# Antibody Fv design against twitching motility protein PilT

Target, PilT from Paenibacillus (possibly a single domain): MIGTVVTLSRFLLDTNVCIYCLDGNPKIINYLGDIIRNPHNELILSVITEAELFSSTKVYNNPSLKAEISSFIDSTDEVKEITREIACTAGEIRAYFHQNLGKKIKLPDALIAATAIHLKATLVSNNDRDFTDALSRYETVYYNPVK

Starting Fv, numbered sequentially along each chain: VH: QVQLQESGPGLVAPSQSLSITCTVSGFFVDLGLINWVRQPPGKGLEWLGMIYNDGSTNYNSALKSRLSISKDNSKSQVFLKMNSLHTDDTARYYCARELLLYLDYWGQGTTVTVSS VL: DIVLTQSPASLSASVGETVTITCRASGNLGGVVAWYQQKQGKSPQLLVYYKNRLADGVPSRFSGSGSGTQYSLKINSLQPDDFGSYYCQHQDDEVTFGGGTKLEIK

Computed backbone of the complex, before any changes:
Amino acid sequence: MIGTVVTLSRFLLDTNVCIYCLDGNPKIINYLGDIIRNPHNELILSVITEAELFSSTKVYNNPSLKAEISSFIDSTDEVKEITREIACTAGEIRAYFHQNLGKKIKLPDALIAATAIHLKATLVSNNDRDFTDALSRYETVYYNPVK
Amino acid sequence: QVQLQESGPGLVAPSQSLSITCTVSGFFVDLGLINWVRQPPGKGLEWLGMIYNDGSTNYNSALKSRLSISKDNSKSQVFLKMNSLHTDDTARYYCARELLLYLDYWGQGTTVTVSS
Amino acid sequence: DIVLTQSPASLSASVGETVTITCRASGNLGGVVAWYQQKQGKSPQLLVYYKNRLADGVPSRFSGSGSGTQYSLKINSLQPDDFGSYYCQHQDDEVTFGGGTKLEIK
């Protein structure tokens, strides 16, 4: 008898994908819907994305909008905290950008990339410029659902 | 204060068309993904269709030939049109916001009666 | 096309009892099941999504469960405010509702 190995697939959503979802973008909604319909998949956010979603003064001043953002976050499977290991990897990504590419990546983006690496998650974003390079030395998949 | 508010004609004659407006306010982004659902008196819920932010639509396949959903982003409004009405189209009509495969906010609904 | 069959169609129960409503599907739903409560004369309200997650403000005496083609909503220690109709829902290309369960006070 040959057993089937069920692989758990994890998808880390960048903030821009979350905004596109809330805005009703059909490509994003169809993509995320397919992920959710497979019970072996997980949708994950970084605490960085949580912070960014709550950052607008519009949300800050409006309890109904706070509740909407919280409901979106609660509909995901996990909000991943920044560990020391993730922070170290983010620093290494930033050093690699500076030394080998002659450019900078913002710390929040490096932390999101590092989170995807440590989760072994597909990083889902519309930031090809940074994330193609940030993940280039790792087995971690980058996917842009709006292309 | 997220709100969805339906406004419709109340009474409509058979074979004519109905038009219902859903006015949306209070979401983080303007309209989002809006669905239409109806409920005939004493019966269950029936999904009619949805509209995405780019204006593309998806309809209940059984009713598709009679349905048209459109929107006006500048007014934060979504419109349902249904042609060739039957008395069986008598129902309370709801608009609802969808979040990741479930309907998290519903309007109060508006009753449409199809009768001679 | 997915068909959702709810049972029972109606149910009488007393305050303090525990009830279970089932939703059976014609195909695997992957846990993408929501439950709505509709009180007489009111709009539906979300209770549960993704089979077992409670919507904001829903008391913990409500719980959802299930997998594959069979899902359930359980209401522990019924309160007077719990009487009304309950609907399960799934979405793939289209949104599908179950036929409903009317929960009446005995």

All structures and binding outcomes here are computed, and none has been measured.

## CDR-L1

Versus the starting sequence, light-chain p.Gly30Tyr is predicted to bind far worse. Gly30 only grazes target Ile36, Arg37 and Pro39, where a helix gives way to a loop. The mutant has no reliable pose, so contacts cannot explain the loss.

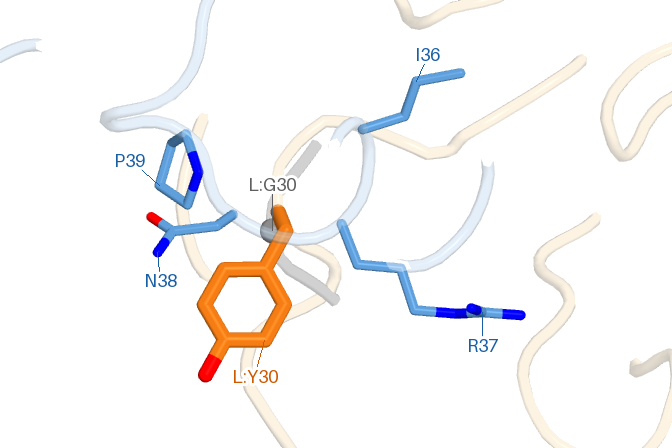
Light-chain p.Gly30Tyr beside target Ile36, Arg37 and Pro39, with the old side chain gray, the new one orange and target residues blue. Here and below, any dashes link polar atoms that lie close in one sampled model; the text follows the consensus of the predictions, so the two can differ.

Incorporating light-chain p.Gly30Glu is expected to reduce affinity sharply. Glutamate could in principle pair with target Arg37, but no dependable complex emerges. The starting sequence remains the parent.

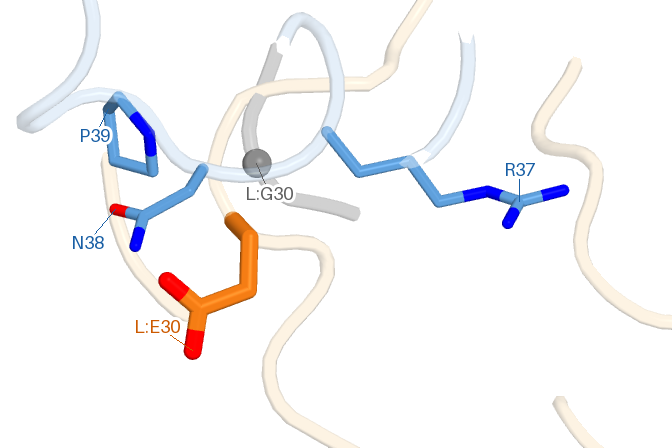
Light-chain p.Gly30Glu near target Arg37, Asn38 and Pro39.

## The heavy-chain loops

If heavy-chain p.Leu99Ile is made, predicted binding is likely to be much poorer. Leu99, in CDR-H3, rests against target Ser71 and Phe72, and the mutant cannot be placed with confidence. Isoleucine is similarly hydrophobic but branches nearer the backbone, so shape may matter here.

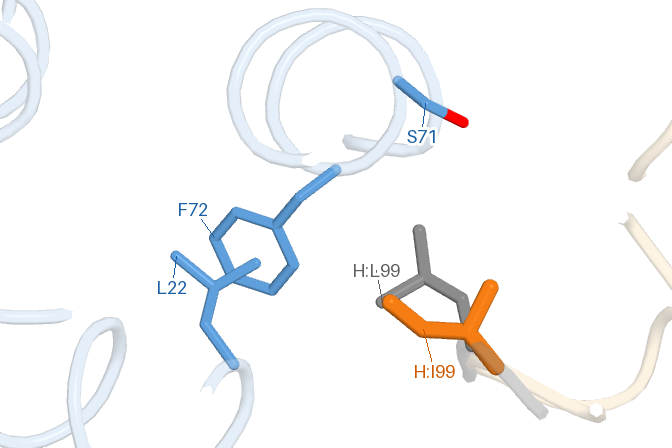
Heavy-chain p.Leu99Ile with target Leu22, Ser71 and Phe72.

Versus the parent sequence, heavy-chain p.Phe27Tyr with p.Phe28Val is modelled to bind far worse. In CDR-H1, Phe27 lies against target Glu68, while Phe28 sits among target Ile19, Leu22, Val59 and Ile69. Valine may underfill that hydrophobic pocket, but the pose is uncertain and neither mutation is isolated.

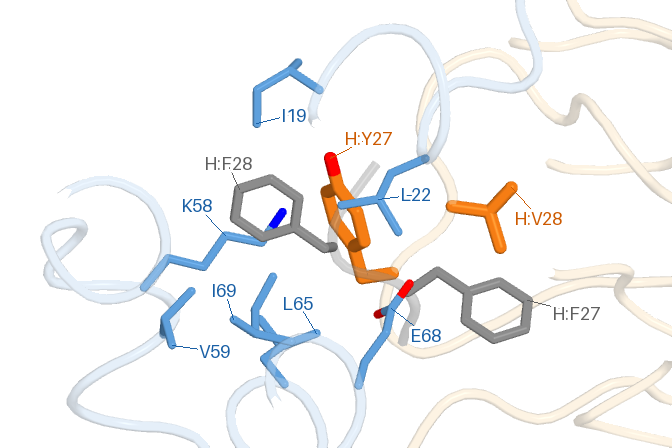
Heavy-chain p.Phe27Tyr and p.Phe28Val, overlaid on the parent pose, with target Ile19, Leu22, Val59, Glu68 and Ile69.

Incorporating heavy-chain p.Asp54Phe and p.Arg97Lys is predicted to reduce affinity greatly, leaving no trustworthy pose. Asp54 in CDR-H2 touches target Pro26, and Arg97 in CDR-H3 forms a salt bridge with target Glu68. Lysine keeps the charge but lacks arginine's reach, although the bulky Phe54 could equally be responsible.

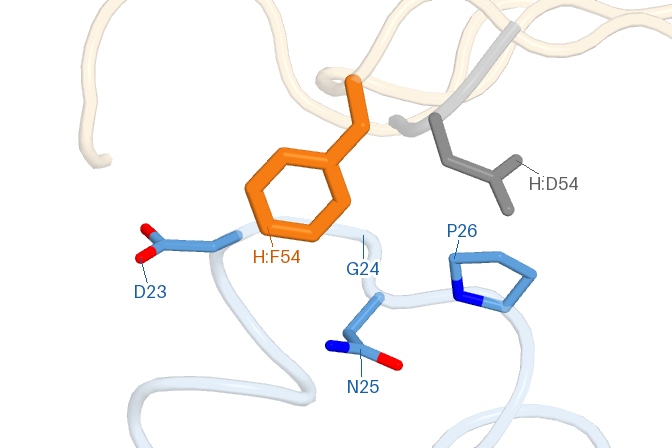
Heavy-chain p.Asp54Phe beside target Asp23 to Pro26.

## CDR-H3 and CDR-L1

If heavy-chain p.Tyr102Arg and light-chain p.Gly30Tyr are made, modelled binding is likely to be better. Tyr102 simply leans on target Ser75, whereas Arg102 hydrogen-bonds to it and to the backbone of target Ser71. Light-chain Tyr30 settles against target Pro39, while some packing on target Gly33, Ile36 and Ser75 disappears. Since Tyr30 alone fares badly, Arg102 makes the difference in this background, plausibly through its long reach and hydrogen-bond donors. This mutant becomes the parent sequence.

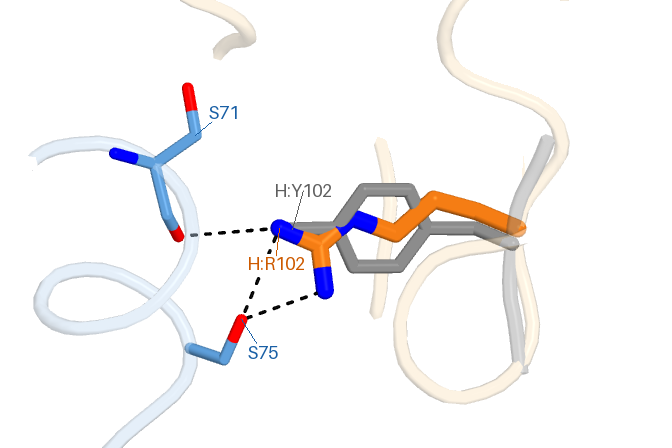
Heavy-chain p.Tyr102Arg with target Ser71 and Ser75.

Versus this new parent, heavy-chain p.Leu99Ile with p.Arg102Ile is predicted to bind far worse, with no credible pose. An isoleucine side chain cannot reproduce Arg102's hydrogen bonds, but Ile99 is already unfavorable alone, so the cost of Ile102 is unknown.

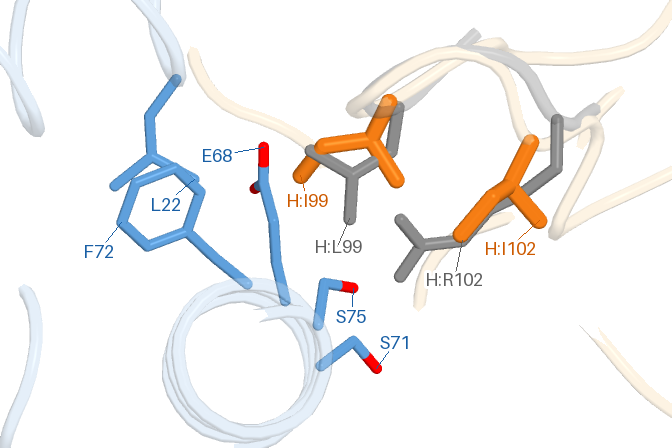
Heavy-chain p.Leu99Ile and p.Arg102Ile with target Ser71, Phe72 and Ser75.

## Across the heavy-chain surface

Incorporating heavy-chain p.Tyr52Asp is expected to reduce affinity severely. Tyr52, in CDR-H2, covers target Pro26 and Ile29 and hydrogen-bonds to target Asn30. The mutant's placement is unresolved, but a short, charged side chain probably makes a poor cover for this nonpolar patch.

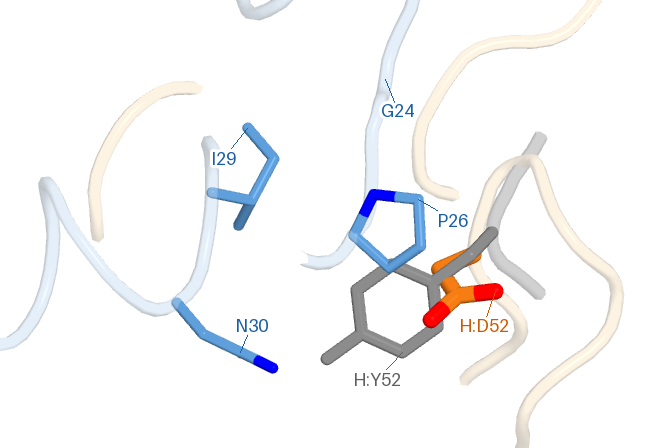
Heavy-chain p.Tyr52Asp with target Pro26, Ile29 and Asn30.

If heavy-chain p.Phe27Tyr and p.Leu99Ile are made, predicted binding is likely to be much poorer. Ile99 keeps leucine's contacts with target Ser71 and Phe72, but Tyr27 no longer holds against target Glu68. Neighboring Phe28 loses target Leu22, Val59 and its backbone bond to Glu68, and light-chain Asp56 comes close to the like-charged target Asp74. CDR-H1 appears loosened, though either mutation could be the cause.

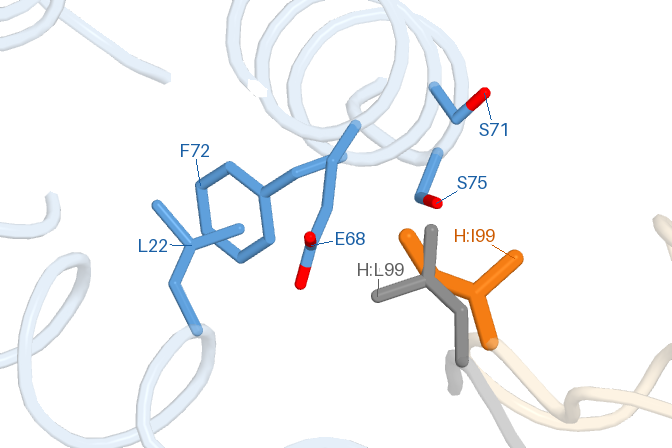
Heavy-chain p.Leu99Ile with target Glu68, Ser71, Phe72 and Ser75.

Versus the parent sequence, heavy-chain p.Phe28Lys with p.Asp54Met is computed to bind far worse and yields no firm pose. In the parent arrangement, lysine would bring a charge into Phe28's hydrophobic pocket, a plausible penalty. The effect of methionine beside target Pro26 cannot be separated from it.

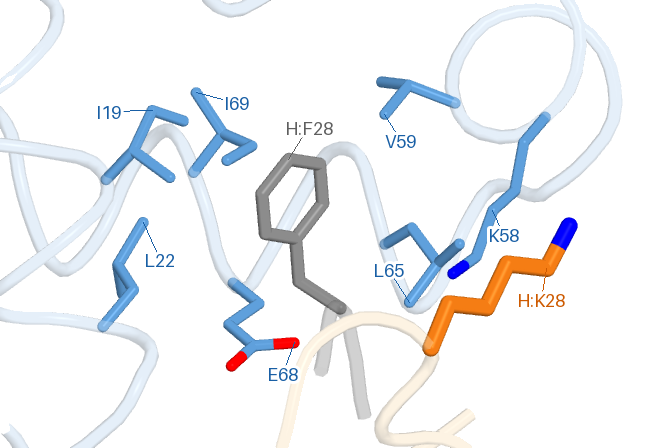
Heavy-chain p.Phe28Lys, overlaid on the parent pose, among target Ile19, Leu22, Val59 and Ile69.

Incorporating heavy-chain p.Phe28Asn and p.Arg97Pro is predicted to reduce affinity drastically, with no reliable complex. Asparagine is small and polar for the pocket, while proline cannot form the salt bridge to target Glu68 and constrains the base of CDR-H3. Either change might suffice.

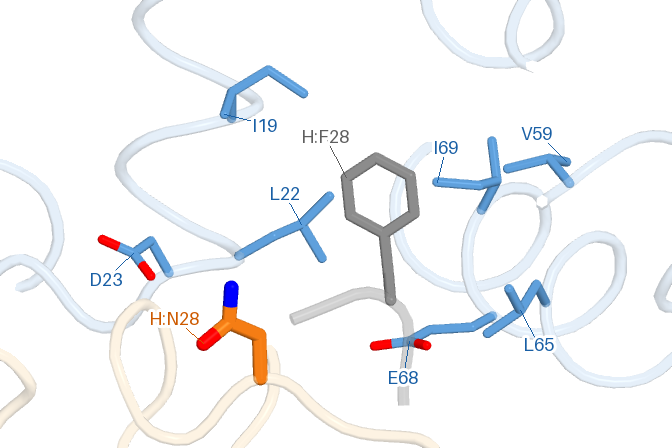
Heavy-chain p.Phe28Asn, overlaid on the parent pose, among target Ile19, Leu22, Val59 and Ile69.

If heavy-chain p.Leu101Phe and p.Arg102Trp are made, modelled binding is likely to be much poorer. Leu101 fits against target Ile36 and Arg37, and Arg102 bonds to target Ser71 and Ser75. Adjacent aromatic rings may crowd CDR-H3 or forfeit those bonds, but the pose is too uncertain to tell. The parent still carries only heavy-chain Arg102 and light-chain Tyr30 as changes.

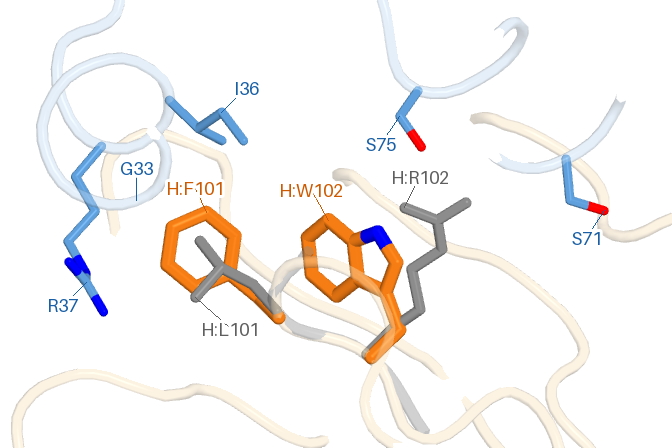
Heavy-chain p.Leu101Phe and p.Arg102Trp, overlaid on the parent pose, with target Ile36, Arg37, Ser71 and Ser75.

## The interface rim

Versus the parent sequence, heavy-chain p.Asp104Gln with light-chain p.Gly31Asn is predicted to bind better. Neither original residue, in CDR-H3 and CDR-L1 respectively, has a stable target contact. Gln104 just brushes target Ser71, and Asn31 skims target Pro39.

Elsewhere, heavy-chain Arg97 gains a hydrogen bond to the backbone of target Leu22, heavy-chain Leu33 meets target Gly24, and light-chain Tyr30 packs against target Arg37. Heavy-chain Phe28 gives up target Val59 and its backbone bonds to target Lys58 and Glu68. The benefit may be indirect and cannot be assigned to either mutation. Both are carried forward.

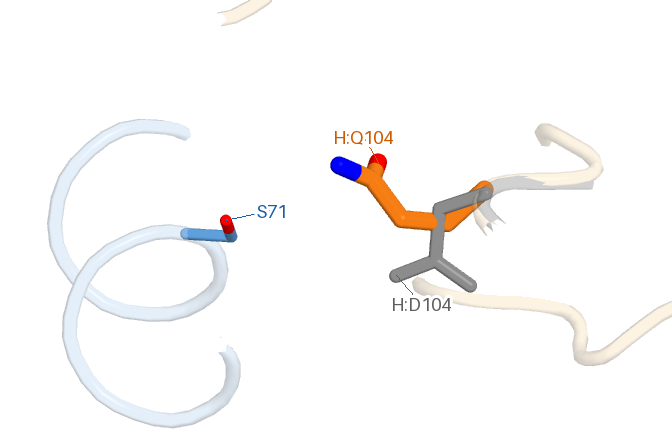
Heavy-chain p.Asp104Gln near target Ser71.

Incorporating heavy-chain p.Val29Ser is expected to boost affinity. In the current parent, this CDR-H1 valine has no lasting target contact. Serine hydrogen-bonds to the backbone of target Leu22 and nestles against target Asp23. Heavy-chain Phe28 regains target Ile19, Val59 and the Lys58 bond, while Leu33 loses target Gly24. A small hydroxyl group seems suited to the exposed backbone at this helix end and may help seat the loop. Ser29 joins the parent sequence.

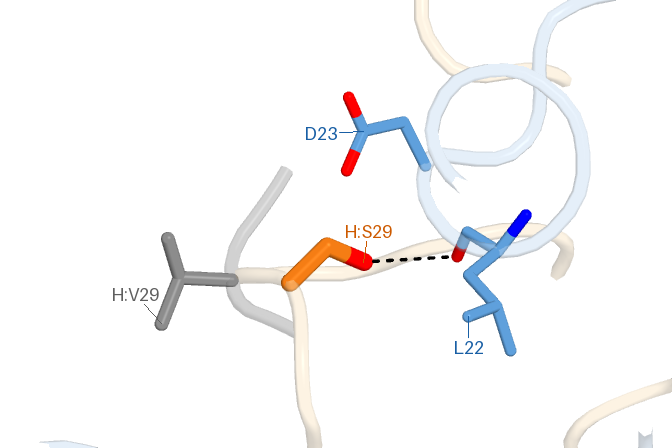
Heavy-chain p.Val29Ser with target Leu22 and Asp23.

If light-chain p.Asp56Glu is made, predicted binding is likely to be comparable. Asp56, in CDR-L2, lies near the negative charge of target Asp74. The longer glutamate loses that close approach but only skims target Ala67 and Ser71, apparently contributing little. The parent keeps Asp56.

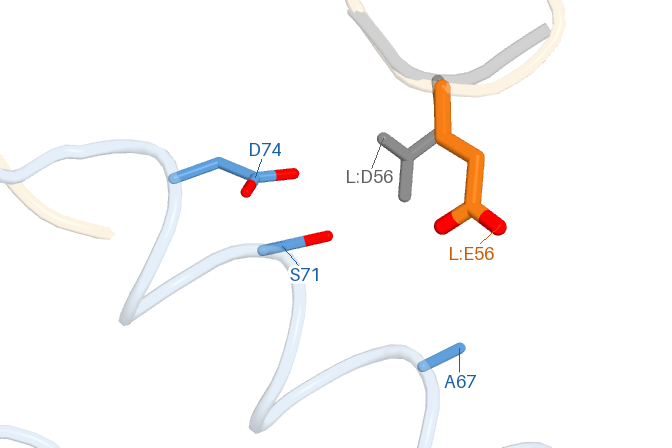
Light-chain p.Asp56Glu with target Ala67, Ser71 and Asp74.

Versus the parent sequence, heavy-chain p.Phe27Ile with p.Arg102Asn is predicted to bind worse. Ile27 still touches target Glu68, but Asn102 loses arginine's bond to the backbone of target Ser71. Heavy-chain Leu99 lets go of target Ser71 and Phe72, and light-chain Arg53 loses its bond to target Asp74, despite new packing on target Ile36, Pro39 and Ser75. Asparagine may be too short, although Ile27 could share the cost. Neither is kept.

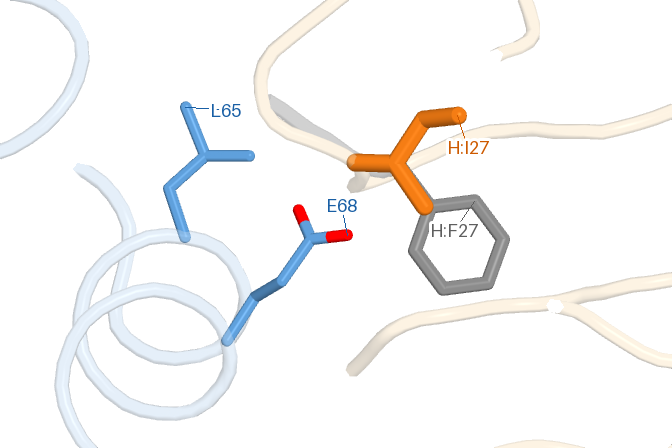
Heavy-chain p.Phe27Ile beside target Leu65 and Glu68.

## The whole interface

The best design combines heavy-chain p.Val29Ser, p.Tyr102Arg and p.Asp104Gln with light-chain p.Gly30Tyr and p.Gly31Asn. It has a confidently modelled interface and is predicted to bind far better than the starting sequence.

Final sequence: VH: QVQLQESGPGLVAPSQSLSITCTVSGFFSDLGLINWVRQPPGKGLEWLGMIYNDGSTNYNSALKSRLSISKDNSKSQVFLKMNSLHTDDTARYYCARELLLRLQYWGQGTTVTVSS VL: DIVLTQSPASLSASVGETVTITCRASGNLYNVVAWYQQKQGKSPQLLVYYKNRLADGVPSRFSGSGSGTQYSLKINSLQPDDFGSYYCQHQDDEVTFGGGTKLEIK

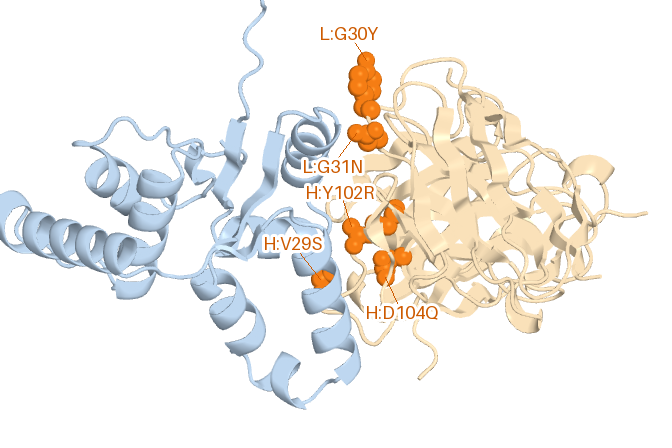
The final complex, with the target pale blue, the binder pale orange and side chains that differ from the start as orange spheres.

## What PilT wants from a binder

The predictions favor a hydrophobic center on the heavy chain. Phe28 fills the pocket of target Ile19, Leu22, Val59 and Ile69, and Tyr52 covers target Pro26 and Ile29. Leucines at 99 to 101 span target Phe72, Leu32 and Ile36.

Around this center, they favor hydrogen-bond donors that reach the target's backbone: heavy-chain Ser29 and Arg97 to Leu22, and Arg102 to Ser71. Heavy-chain Arg97 and light-chain Arg53 also pair with target Glu68 and Asp77, respectively. Heavy-chain Asn53 and light-chain Arg53 bond to the target's backbone throughout, but neither is mutated here.

On the heavy chain, the predictions argue against Asp52 and Ile99, each unfavorable alone. Smaller or polar residues at 28, and replacements for Phe27, Arg97 or Arg102, also fare poorly, though only paired mutations support this. Light-chain position 30 depends on context: glutamate and tyrosine are each disfavored alone, and tyrosine is favored only in designs that also carry heavy-chain Arg102.